The target was a protein containing a dinitrogenase iron-molybdenum cofactor biosynthesis domain. Its binding site combined a helical segment with neighboring strands and lysine-rich loops. All structures and outcomes here were computed rather than measured, so experiments could disagree with them.

Target sequence: MDLIVAFCTDDGENFNDDHFGMAKYFHIYKFSDGRAEFVETRENVKYEEDKSLKHGDPGKARATASVMNGIDVMAGRKFGPNIVRLLNKFVCVVVKTDRIADAVKLINKNMDRIVEEKNKGKKRKHIVLKS

Starting sequence of the 63-residue minibinder: MSLIERAFRLLDRFIDAFYDEDEDEYREARGELISAIEAVKAENDEEDEEELEFIAEVIRRFQ

The site centered on target P81, I83 and V84, flanked by loops bearing H55, K78, K96 and H126. The binder faced it with helices 1 and 3. Each variant was compared with the parent sequence, meaning the best design up to that point.

The first change, R27N, replaced a binder helix 2 arginine that made no stable target contact. With it, predicted binding stayed about the same. The asparagine also lay clear of the target, which probably explained the indifference, and the parent sequence was retained.

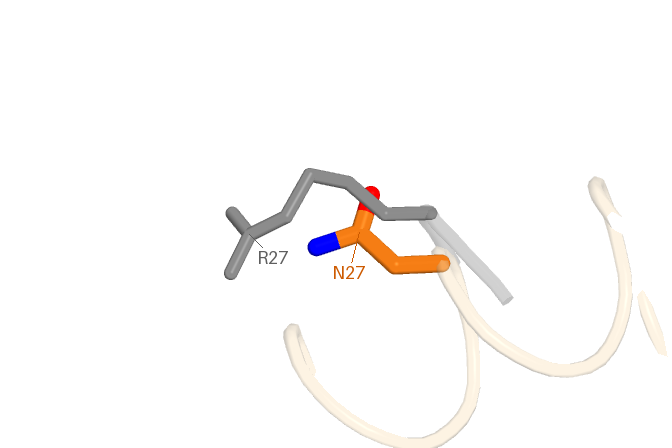
R27N, with the old side chain in gray and the new in orange; target residues, blue in the close-ups, are too distant to appear here. In every panel, a dashed line is a polar contact in that particular model; some don't hold up in repeat predictions, and the text doesn't count them.

Y19A and E21D were introduced together. Binder Y19, in helix 1, had packed against target K78, F79 and V94 and hydrogen-bonded to the backbone of F79 and, through its own backbone, to K96. Binder E21, in the following loop, had formed a salt bridge with target K130. The variant behaved as a compromised binder in the prediction and was discarded. No reliable bound arrangement emerged. Removing the ring or shortening the acid could each have been responsible.

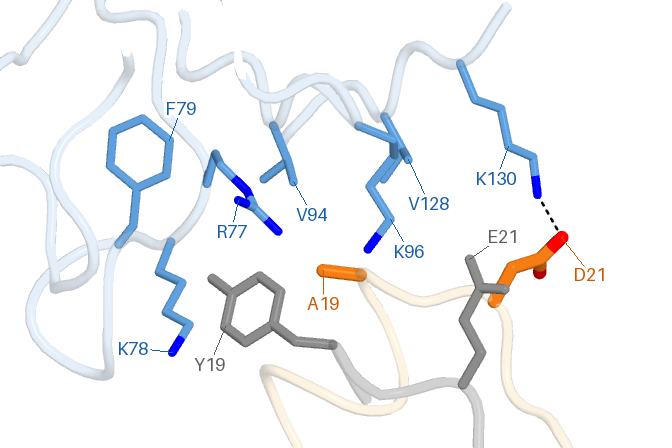
Y19A and E21D with target K78, F79, V94, K96 and K130.

F18L and F62Y altered binder helices 1 and 3. Both phenylalanines had rested on target H126, and F62 also on target I83. Placed in the parent sequence, the pair shifted predicted binding favorably and was carried forward. Binder L18 only grazed target H126 and V128, while Y62 packed against target K125 and H126 and hydrogen-bonded to the latter. Binder Y19 gained packing with target I83 and H126, and binder D20 a salt bridge with target K96. Binder D12 lost its hydrogen bond to target H55, and binder V58 its contact with target P81. The interface appeared to have resettled, and neither change could be credited alone.

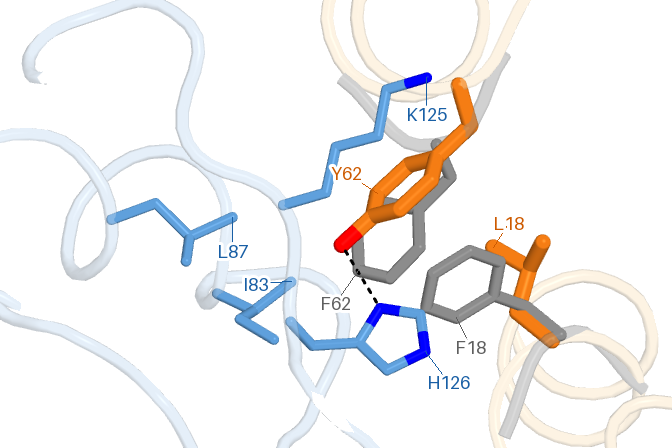
F18L and F62Y with target I83, L87, K125 and H126, the old binder superimposed on the new pose.

F8Y added a hydroxyl to a binder helix 1 ring that lay against target H55. When it was introduced, predicted affinity fell, and F8 was kept. The tyrosine still touched H55 but gained no hydrogen bond, and binder Y19 lost its packing on target F79. The hydroxyl may have disturbed the seating of the helix without offering anything in return.

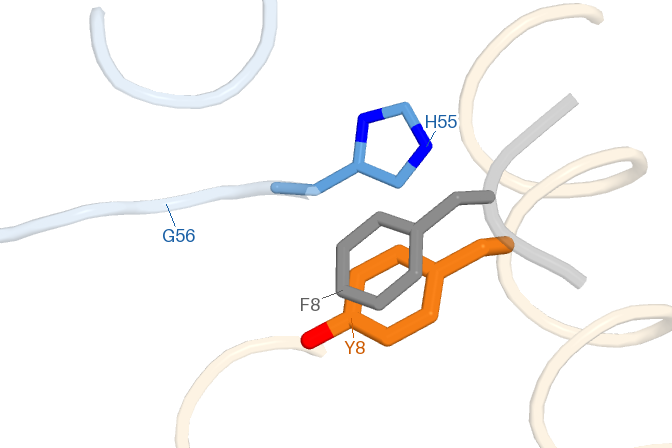
F8Y with target H55 and G56.

I4P replaced an isoleucine near the start of binder helix 1 that contacted target K54 in the parent sequence. The change appeared detrimental to modelled binding and was dropped. Proline made no lasting target contact, although the backbone of binder L18 gained a hydrogen bond to target H126. Lost packing was a plausible cause, as was strain from proline, which lacks the amide hydrogen used in helical bonding.

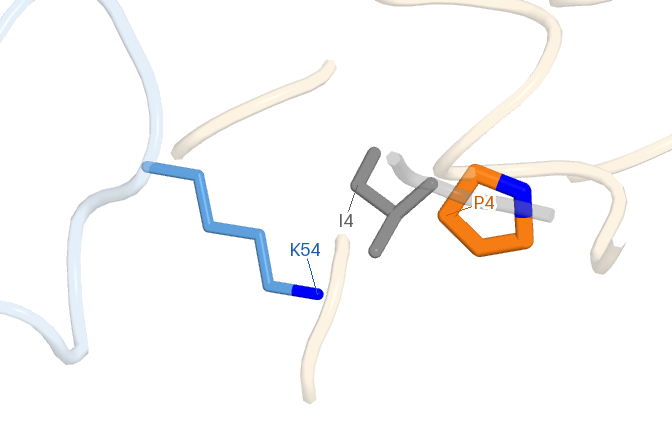
I4P with target K54.

Y62R exchanged the binder tyrosine that packed on target K125 and H126 and hydrogen-bonded to H126. Predicted binding went down, so Y62 remained. Arginine kept a hydrogen bond to H126 and packed against it and target I83, while the backbone of binder Q63 bonded to target K125. With so much contact preserved, the likelier drawback was a flexible, positive side chain replacing a ring beside an already basic loop.

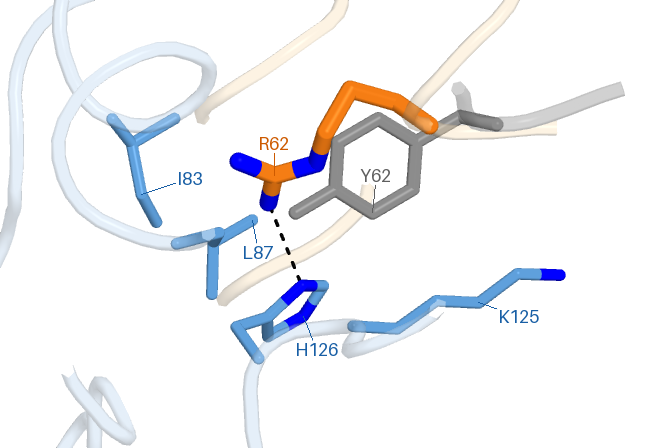
Y62R with target I83, L87, K125 and H126.

Y19F removed the hydroxyl from binder Y19, which by then touched target K78, F79, I83, V94 and H126 and hydrogen-bonded to the F79 backbone. The variant was computed to be about equivalent to the parent sequence, which stayed in place. Phenylalanine preserved the packing and the bond from its own backbone to target K96 but lost the bond to F79. The backbone of binder L18 gained one to target H126. This suggested that the ring mattered more than its hydroxyl.

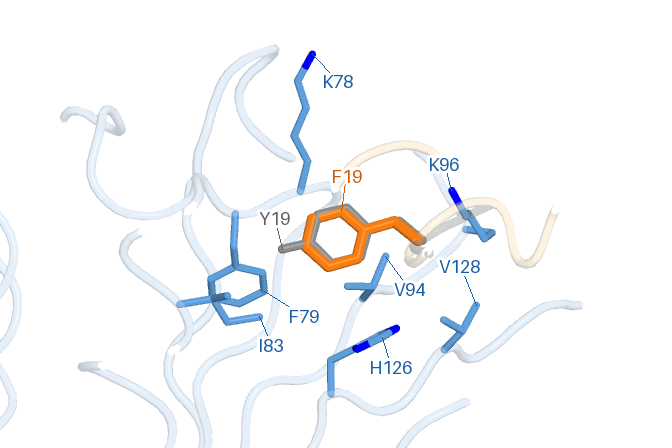
Y19F with target K78, F79, I83, V94, K96 and H126.

L18S put a small polar residue where the binder leucine had brushed target H126 and V128. In the parent sequence it shifted predicted binding unfavorably and was not adopted. Serine hydrogen-bonded to target H126, and binder I15 and Y19 gained contacts with target G80. However, binder R61 lost its bond to the target V84 backbone, and binder Y62 its packing on target K125. Hydrophobic bulk at position 18 may have helped to seat the neighboring helix despite making little target contact.

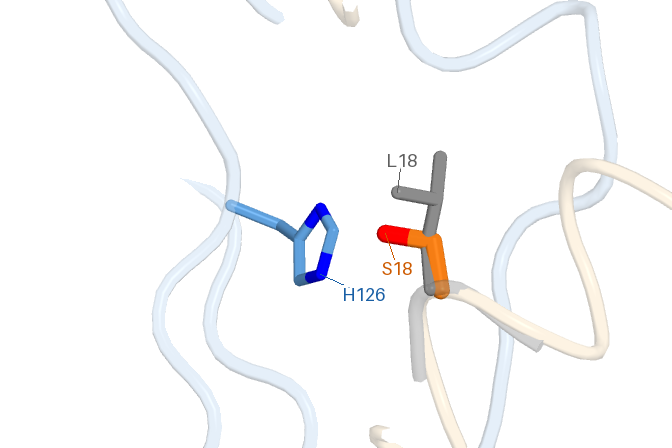
L18S with target H126.

R61D reversed a charge in binder helix 3. The arginine had packed on target L87 and hydrogen-bonded to target N88 and the backbones of target V84 and R124. With the change in place, computed affinity fell, and it was rejected. Aspartate made only a bond from its backbone to target K125, and binder Y62 no longer packed on that lysine. Although the adjacent target loop was basic, a short acid seemed unable to cover the hydrophobic surface or donate hydrogen bonds to backbone carbonyls.

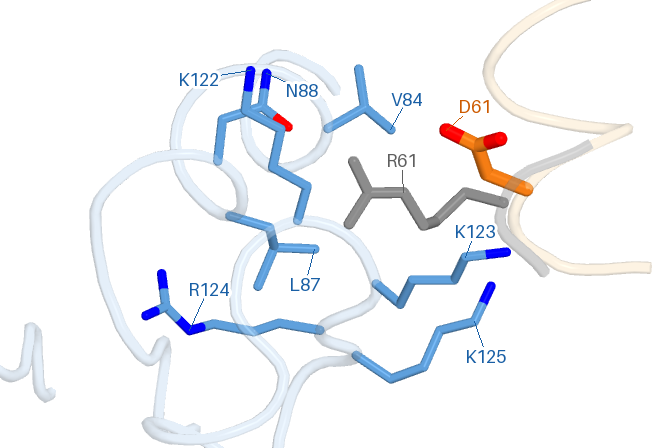
R61D with target V84, L87, N88, R124 and K125.

I4W and E21W were made together. Binder I4 had touched target K54, while binder E21 had packed on target V128 and paired with target K130. The combination appeared severely detrimental to predicted binding and was abandoned. The model yielded no dependable complex. Crowding by either tryptophan or loss of the salt bridge might have contributed, but these effects were not separated.

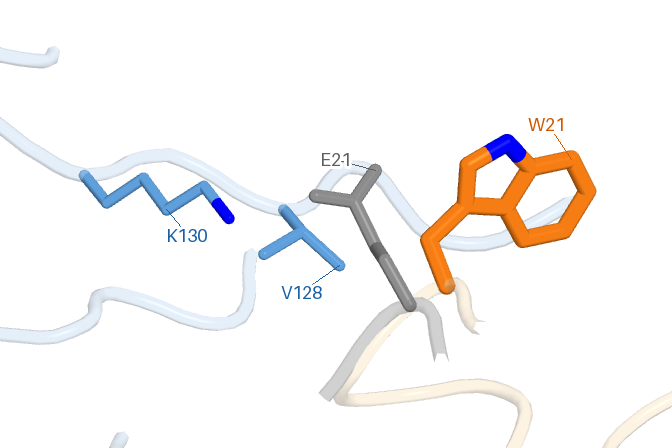
E21W with target V128 and K130.

D16Q neutralized a binder helix 1 aspartate that had no persistent target contact. With this change, predicted binding went up, and the variant became the parent sequence. Glutamine made no persistent contact either, so the interface did not explain the gain. Its greater helix propensity offered one possible indirect reason.

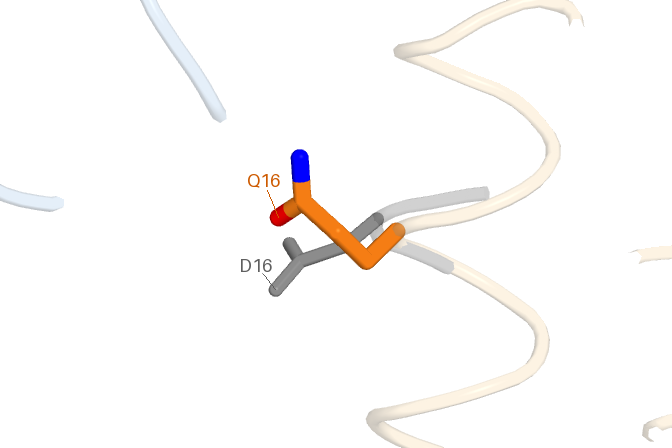
D16Q, with no target residue near enough to be drawn.

F54W enlarged a binder helix 3 ring that nestled among target G56, P81, N82, V84 and R85. The variant behaved as a heavily compromised binder in the model, and F54 was retained. Tryptophan touched only target P81 and R85. Binder L11 also lost contact with target P81, and binder R61 its bond to the target V84 backbone. The indole was probably too large for this recess and displaced the surrounding interface.

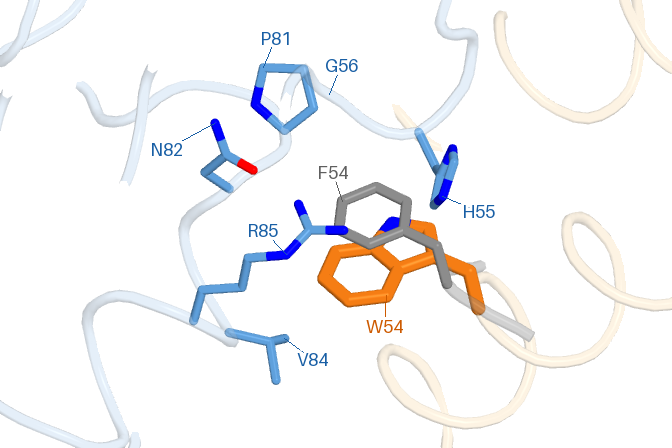
F54W with target G56, P81, N82, V84 and R85.

Y19N substituted a small amide for the binder ring lying across target K78, F79, I83, V94 and H126. Placed in the parent sequence, it shifted predicted binding sharply downward and was discarded. Asparagine kept the hydrogen bonds to target F79 and K96 but packed only on target K78. Binder I15 gained contact with target G80, while binder R61 lost its bond to the target V84 backbone. Together with Y19F, this indicated that aromatic packing mattered most here, since the hydrogen bonds did not make up for its loss.

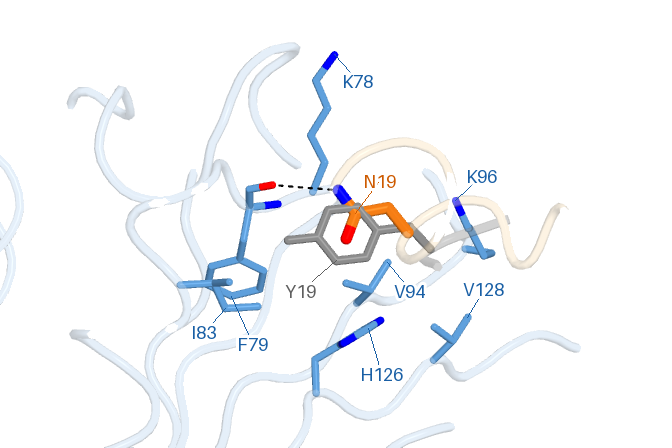
Y19N with target K78, F79, I83, V94, K96 and H126.

R61H replaced the binder arginine, which in this parent sequence packed on target V84 and L87 and hydrogen-bonded to target N88 and the backbones of target V84, K122 and R124. On its introduction, predicted affinity rose, and the change was carried forward. Histidine preserved the packing but, of those bonds, only the one to R124. Binder F54 lost contact with target V84, and binder Y62 a bond to the target H126 backbone. These losses did not account for an improvement. A compact, largely neutral ring may have supplied the packing and backbone bond that aspartate lacked, without bringing arginine's charge to the basic loop.

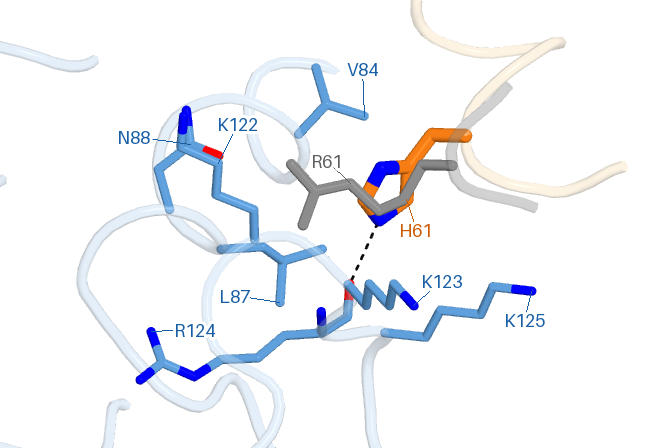
R61H with target V84, L87, N88, K122 and R124.

Y62P placed proline at the end of binder helix 3, where tyrosine had packed on target K125 and H126 and hydrogen-bonded to H126. The change appeared strongly detrimental to computed binding and was not kept. Proline touched only target K125, and binder H61 lost its bond to the target R124 backbone. New contacts from binder E51 to target K54 and binder F54 to target N82 did not compensate. Proline likely both uncovered target H126 and distorted the end of the helix.

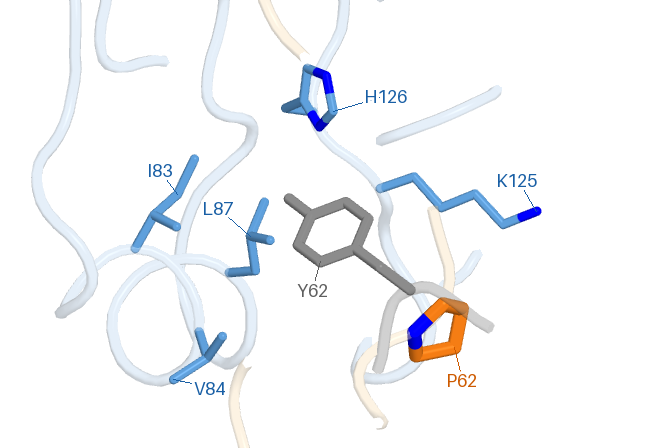
Y62P with target I83, L87, K125 and H126.

I15L changed the branching of a binder helix 1 residue that rested on target P81. Predicted binding went up, and the change was adopted. Leucine contacted the same proline, so the contacts left the gain unexplained. It may have fitted more closely or suited the helix better than beta-branched isoleucine.

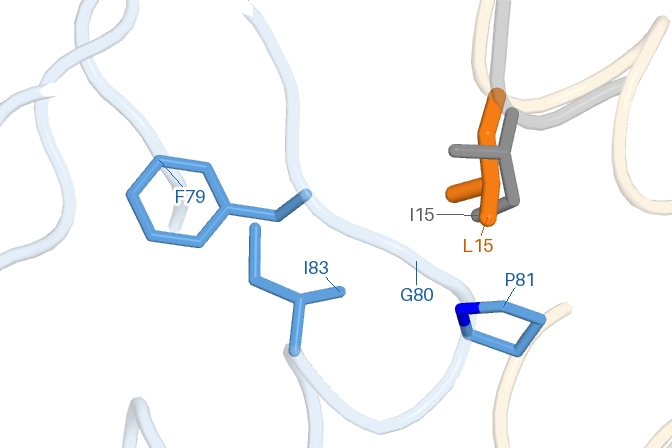
I15L with target F79, G80, P81 and I83.

This variant was the best design overall, carrying I15L, D16Q, F18L, R61H and F62Y. Its interface was modelled with confidence, and its predicted binding was far better than that of the starting binder.

Final sequence: MSLIERAFRLLDRFLQALYDEDEDEYREARGELISAIEAVKAENDEEDEEELEFIAEVIRHYQ

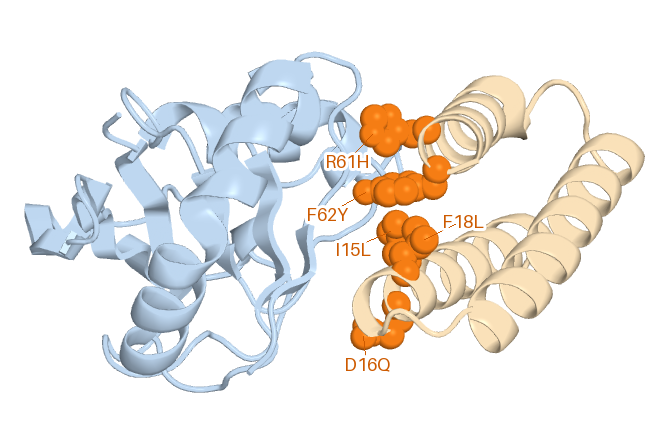
The final complex, with the target in pale blue, the binder in pale orange and the side chains that differ from the start as orange spheres.

The predictions favored a binder that surrounded the target's P81 to V84 segment with closely fitted hydrophobic side chains. Binder position 19 needed an aromatic ring, tyrosine or phenylalanine, across target K78, F79, I83, V94 and H126, and position 54 preferred phenylalanine against target G56, P81, V84 and R85. Binder L11 and L15 covered target P81, V58 met target V84, and F8 met target H55. Beside the basic target loop ending at H126, the favored binder residues were histidine at 61 and tyrosine at 62, the latter adopted together with leucine at 18. Glutamine was preferred to aspartate at 16, away from direct contact. Binder D20 and E21 paired with target K96 and K130, though their individual value was not isolated.

The predictions disfavored small polar residues at binder positions 18 and 19, tyrosine at 8, tryptophan at 54, aspartate at 61, arginine at 62, proline at 4 or 62, and the paired tryptophans at 4 and 21. Across these variants, preserving well-fitted packing was a better guide to predicted binding than adding hydrogen bonds.